Designing a minibinder against the Aeromonas anti-adapter protein IraP

Target sequence: MRKADNKIIAVIEGMASAAQQQQNDAVLLLHALKAASAIVEGMRGEEARELEQLIDASISVTMRTLDHSVISRNELHEATLNIGVLLQNQQVRINDRDITHDHRQ

Starting binder sequence: SSRKEMIKILKRLLKLAYNILPRRINALEKLEPPIEEDDDGDDTEEVAEALKNTIRLVKIVIDILERILKILQ

Predicted complex (target, then binder):
Amino acid sequence: MRKADNKIIAVIEGMASAAQQQQNDAVLLLHALKAASAIVEGMRGEEARELEQLIDASISVTMRTLDHSVISRNELHEATLNIGVLLQNQQVRINDRDITHDHRQ
Amino acid sequence: SSRKEMIKILKRLLKLAYNILPRRINALEKLEPPIEEDDDGDDTEEVAEALKNTIRLVKIVIDILERILKILQ
Repeated sequence: MRKADNKIIAVIEGMASAAQQQQNDAVLLLHALKAASAIVEGMRGEEARELEQLIDASISVTMRTLDHSVISRNELHEATLNIGVLLQNQQVRINDRDITHDHRQ
Repeated sequence: SSRKEMIKILKRLLKLAYNILPRRINALEKLEPPIEEDDDGDDTEEVAEALKNTIRLVKIVIDILERILKILQ
């Protein structure tokens, strides 16, 4: 196995690990928000009602982030399998993509 | 009392949320290279955006927890 192939595999594995850590963090945030929601529901006052709205919106965004992270993990897994096949057949043409997208963040 | 238990729970959640933040910021810094000589990194940009979203969410959750604590204390 060539050094270039090892670097590509390591990058893909690093991205999969980052996606897993992000999913774990999103679950933690969701639990924290649900606990906060339960506490705020028992409270009175205008600020409690504002917090309840913010908590509900944050739960919705966190749920979308969790769904996106799950999809990204599956996409990375599929990409890893495809690269494995290419390595067996071609050895060097793994990043044979011509489309480059240079976004200034 | 129930109030004391809620405060204890909130403080533990706040500590956990504060622990997430530096890990996500550090991970993001490793993925955002200088703007010169970029690779074809479409998948890397998706991970970076997800990290930025997580960092934003953590900050929002920290703000929520701190505000609830302020009310209860």

Nothing here was measured in a lab: the structures are computed, and each effect is judged from the predicted interface.

1. What happens when the binder's second helix takes I64L, R67S and I71Q? Predicted binding is far weaker than for the starting design, which remains the reference, the best design so far. Binder I64 lay against target L54 and I55, R67 paired with target E47 and touched L51, and I71 met target M43 and E47. Losing a charge pair and nonpolar surface together may be too much, but the candidate cannot be placed reliably enough to tell.

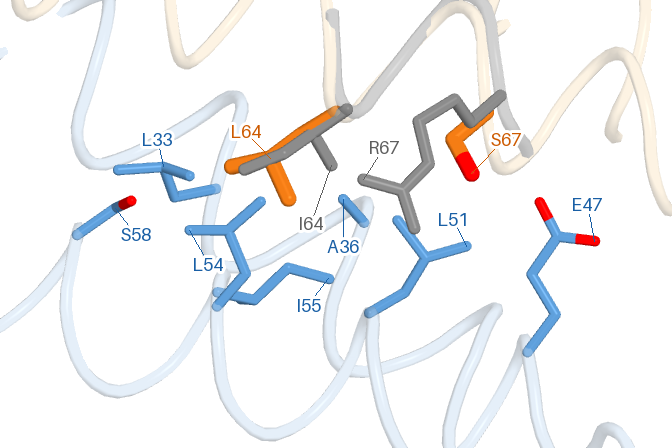
I64L and R67S are laid onto the earlier pose near target E47, L51, L54 and I55, with old side chains gray, new ones orange and target residues blue. Each close-up shows one of several predicted models, with close polar atoms joined by dashes; a bond that most other predictions lack is treated as absent in the text.

2. How do E45T, V47H and L72K fare in the same helix? The candidate is predicted to bind worse. Binder position 45 has no lasting contact either way, and 47 trades a faint touch on target A18 for one on Q22. K72 still meets target M43, but a charged tip probably suits methionine less than leucine did.

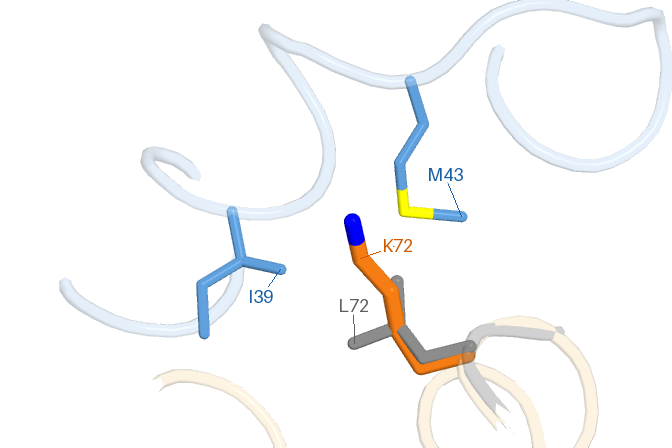
L72K is shown with target I39 and M43.

3. What about D40E in the binder's loop, with I60V and I64V in the second helix? Predicted binding is weaker. Position 40 stays clear of the target. Both valines keep the old partners, target L54 for V60 and L54 and I55 for V64, and add I83 and L51 respectively as the pose shifts. Shorter side chains may fit less snugly, though the contacts alone do not explain the loss.

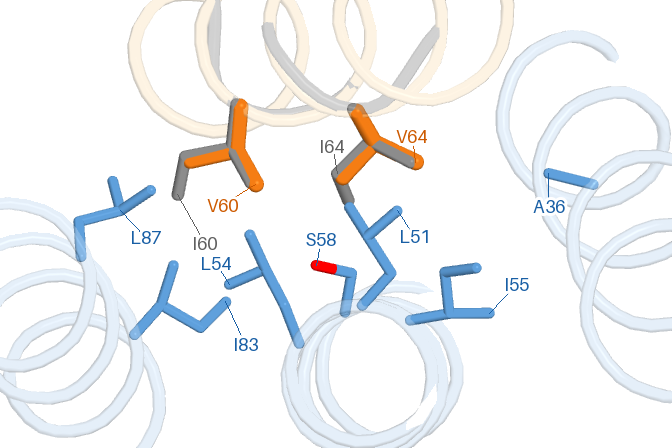
I60V and I64V are shown with target L51, L54, I55 and I83.

4. Does A50L, alone in the second helix, make a difference? Predicted binding is about the same, and the reference stands. Binder A50 made a backbone hydrogen bond to target Q22, whereas leucine only brushes target R73 and L76. That bond appears dispensable.

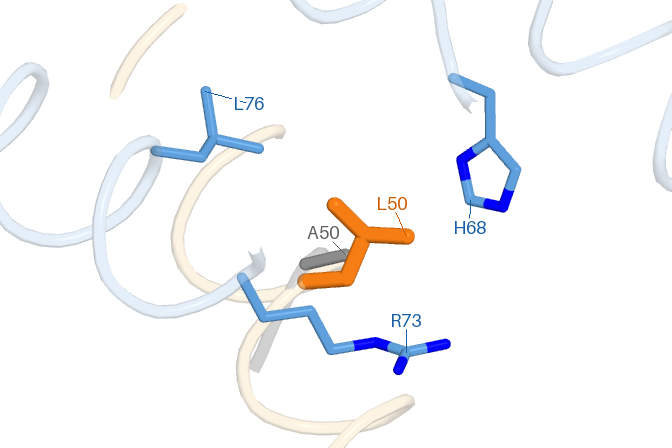
A50L is shown with target H68, R73 and L76.

5. What follows from R24N, A27Y and P34A in the first helix? This candidate is predicted to bind more tightly and becomes the reference. Binder position 24 exchanges a salt bridge with target D25 for a hydrogen bond. Y27 reaches target S17, A18 and Q21, and A34 meets target V11, where neither old residue had a lasting contact. Binder I20, R23 and V47 also gain contacts. The added buried surface plausibly helps, but the mutations share the credit.

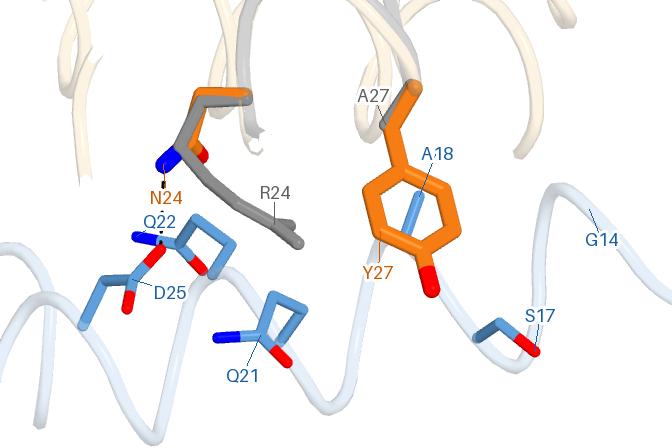
R24N and A27Y are shown with target S17, A18, Q21 and D25.

6. Where do E49R and L57A, in the second helix, lead? The candidate is predicted to bind far more weakly. Binder E49 touched target R73 and hydrogen bonded to H77, while arginine holds neither. L57 nestled among target L29, S58 and T62, but alanine only grazes L29 and T62, probably leaving a hollow. Binder V47 also loses its hold on target M15, A18 and A19.

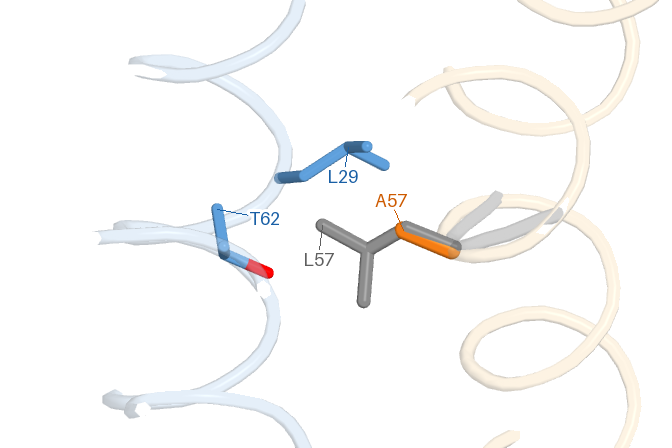
L57A is shown with target L29 and T62.

7. What is the effect of M6Q, early in the first helix? Predicted binding is stronger, so Q6 joins the reference. Glutamine rests against target I39 just as methionine did. Elsewhere, binder L57 gains target V61, while binder L31 and V47 lose some contacts. These changes offer no clear reason for the gain.

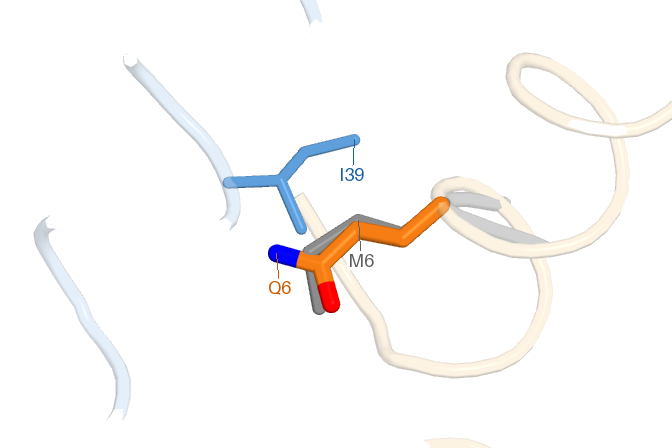
M6Q is shown with target I39.

8. How does the binder respond to R3E in the first helix and I60T in the second? Predicted binding hardly moves, and neither is kept. Position 3 has no lasting target contact with either charge. T60 retains target L54 and I83 but loses L87, while binder L57 swaps target V61 for L29 and S58. Threonine branches like isoleucine, which may let it stand in here.

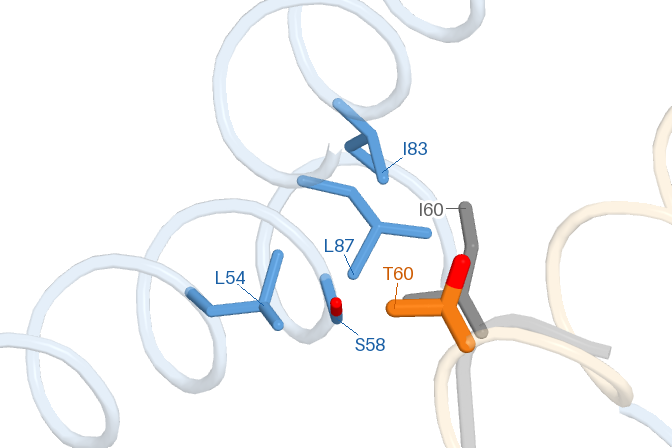
I60T is shown with target L54, I83 and L87.

9. What do V47W, I60L and I71K bring to the second helix? The candidate is predicted to bind more weakly. Where binder V47 skimmed target M15 and A18, tryptophan spreads over both, plus A19, S72 and L76. However, L60 keeps target L54 while losing I83 and L87, and K71 keeps M43 while losing E47. Those losses may outweigh the new surface, or the large ring may itself fit poorly.

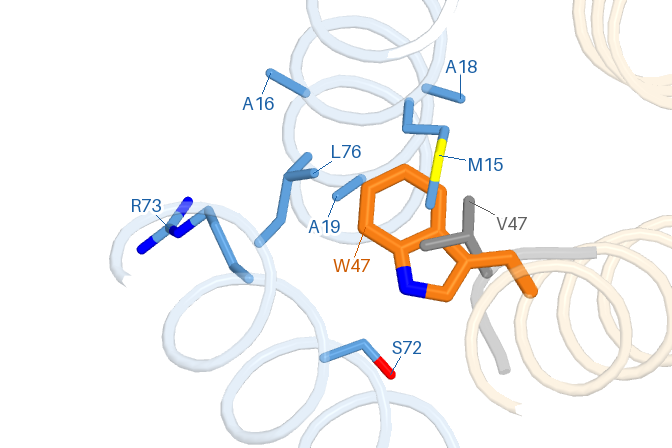
V47W is shown with target M15, A18, A19, S72 and L76.

10. Does L13V in the first helix change anything? The candidate is predicted to bind about as well as the reference, which stays. Valine touches target A32 as leucine did, so a shorter nonpolar side chain seems enough for this contact.

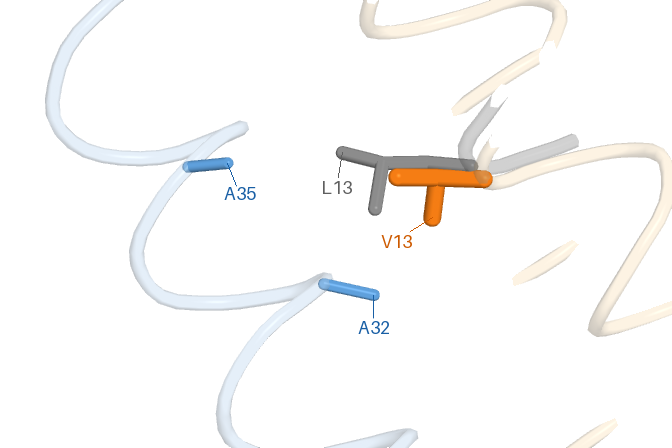
L13V is shown with target A32 and A35.

11. What comes of D63A, I68E and L72Q in the second helix? Predicted binding is much weaker. Binder D63 only skimmed target L54 and L87, but I68 sat against A36 and V40, and L72 against M43. The candidate has no trustworthy pose, so its contacts are unknown. Putting a charge and an amide on that greasy surface is a likely cause.

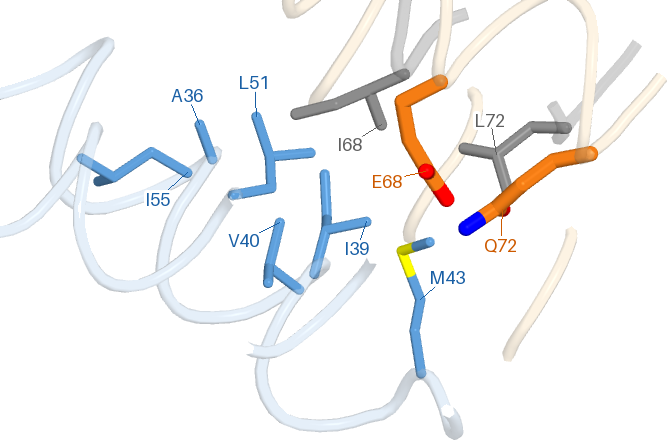
I68E and L72Q are shown with target A36, V40 and M43.

12. And E45V, on its own in the second helix? Predicted binding is essentially unchanged, and the mutation is dropped. Neither side chain keeps a contact with the target, so the added nonpolar surface probably has nothing to cover.

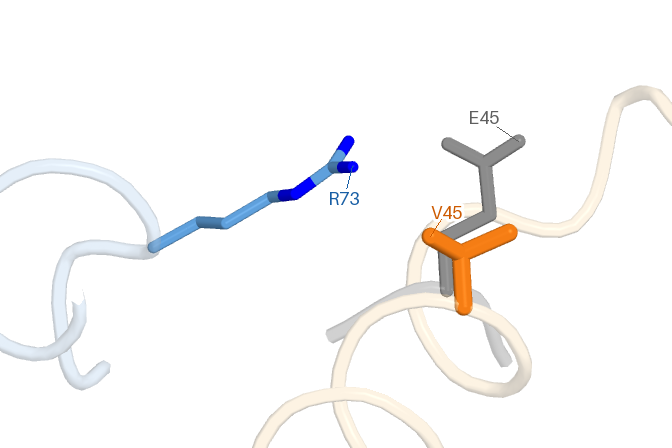
E45V is shown with target R73.

13. What if L31P in the first helix joins E49K and D63I in the second? Predicted binding stays level, so the reference holds. Binder position 31 loses a faint touch on target M15, K49 trades a graze on target R73 for a hydrogen bond to N74, and I63 settles against target L87. The salt bridges from binder E37 to target K7 and binder R67 to target E47 vanish. Since a positive charge at 49 is tolerated here, L57A looks the likelier culprit in candidate 6.

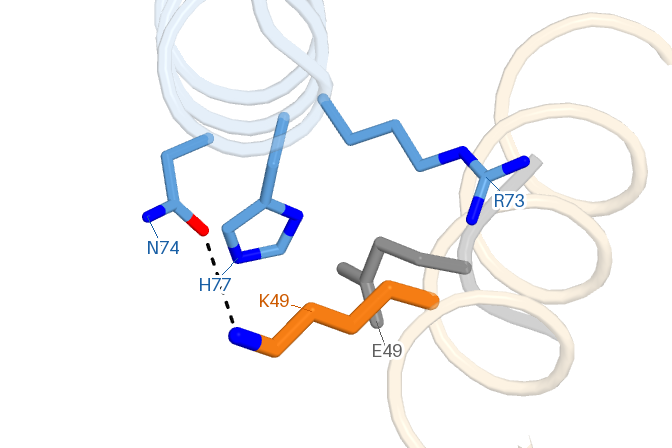
E49K is shown with target R73, N74 and H77.

14. How do T54D, I71L and L72Y play out in the second helix? The candidate is predicted to bind far worse. Binder T54 lay lightly against target Q22 and D25, and aspartate now puts a negative charge close to D25. L71 keeps target M43 and E47, while Y72 keeps M43 and adds I39. With those contacts preserved, charge repulsion is the leading suspect, though it is not tested alone.

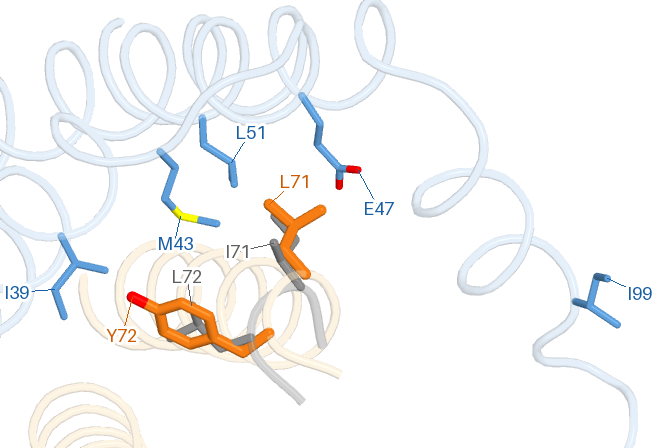
I71L and L72Y are shown with target I39, M43 and E47.

15. What results from L13Y in the first helix and V47N in the second? The candidate is predicted to bind better and becomes the reference. Binder Y13 extends beyond target A32 to H31 and A35, while N47 only grazes M15, losing valine's faint touch on A18. Hydrogen bonds appear from binder R23 to target Q21, binder Y27 to the target G14 backbone, and the binder A50 backbone to target Q22. A broad ring plausibly suits the low surface left by alanines, but either mutation could contribute.

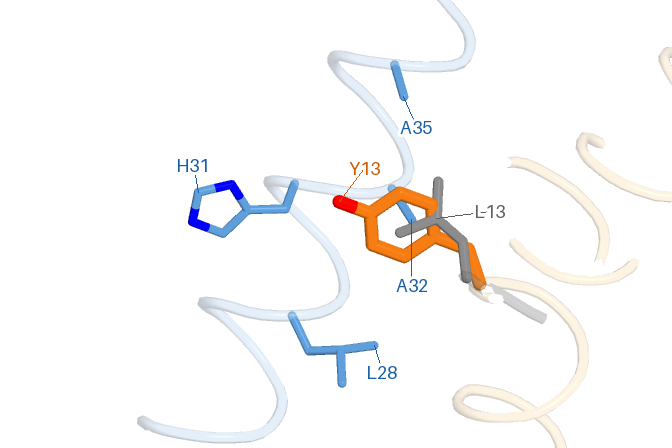
L13Y is shown with target H31, A32 and A35.

16. Do D43P, A50L and I71R in the second helix alter the picture? Predicted binding is much the same, and none is carried forward. Binder P43 sits more fully against target M15, and L50 trades the bond to target Q22 for contact with H68. R71 keeps target M43 and exchanges E47 for a hydrogen bond to the R44 backbone. The pose shifts and binder R23, Y27 and E37 lose polar links, so gains and losses may cancel.

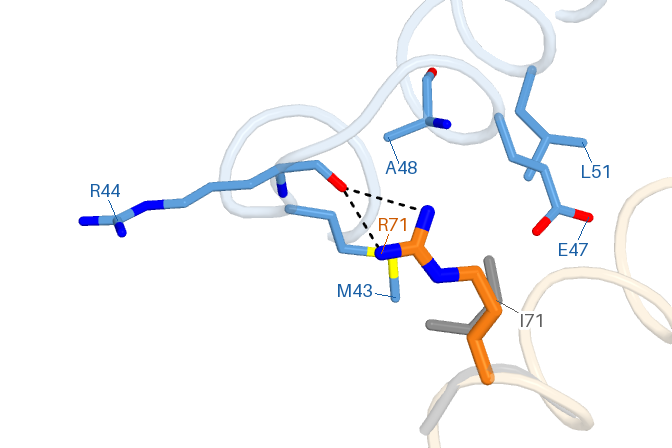
I71R is shown with target M43, R44 and E47.

17. What about Q6M and L16Q in the first helix, with R56A in the second? There is no real change in predicted binding, and the reference stays. Binder positions 6 and 16 still meet target I39 and L28 respectively. A56 loses arginine's hydrogen bond to target H77 and only brushes T80, while binder D63 and R67 gain contacts with target L87 and I94. Restoring methionine has no evident cost in this company, so glutamine's advantage may depend on context.

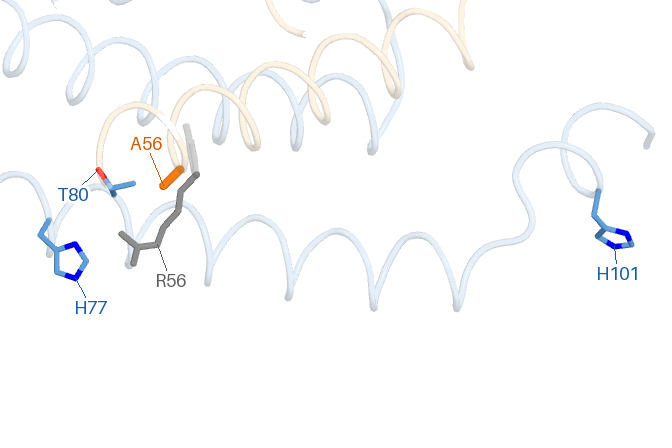
R56A is shown with target H77 and T80.

The best design overall is candidate 15, which carries M6Q, L13Y, R24N, A27Y, P34A and V47N. It is predicted to bind far better than the start, with a confidently modelled interface.

Final binder sequence: SSRKEQIKILKRYLKLAYNILPRNINYLEKLEPAIEEDDDGDDTEENAEALKNTIRLVKIVIDILERILKILQ

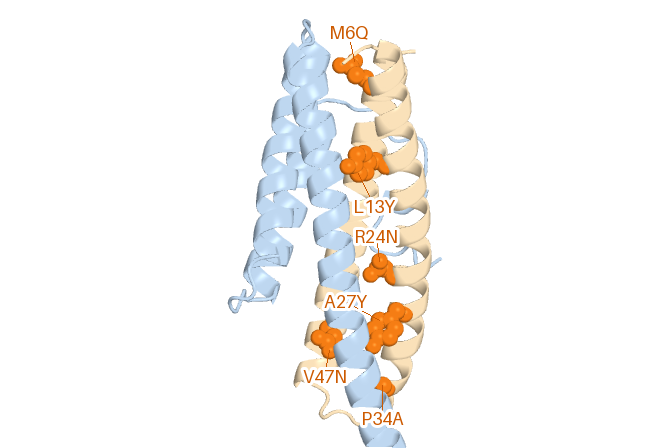
The final complex has the target pale blue, the binder pale orange and side chains that differ from the start as orange spheres.

The predictions favor a nonpolar face on the binder's second helix: L57, V58 and V61 around target L29, I64 against target L54 and I55, I68 against target A36 and V40, and I71 and L72 against target M43. Every candidate that alters 57, 64, 68 or 72 is predicted to bind worse, although each carries other mutations too.

On the first helix, they favor tyrosines at 13 and 27, covering target H31, A32 and A35 and target G14 and A18 respectively, though neither was tested alone. Glutamine at 6 is favored beside target I39, for unclear reasons. Binder R23 and N24 give target D25 a positive partner and a hydrogen bond donor, and R67 pairs with target E47, although that bridge can be lost without evident cost.

Binder positions 3, 45 and 50 appear tolerant. The changes to avoid, as far as grouped mutations can show, are shrinking L57, putting charged or polar side chains at 68 or 72, and placing an acid at 54 beside target D25.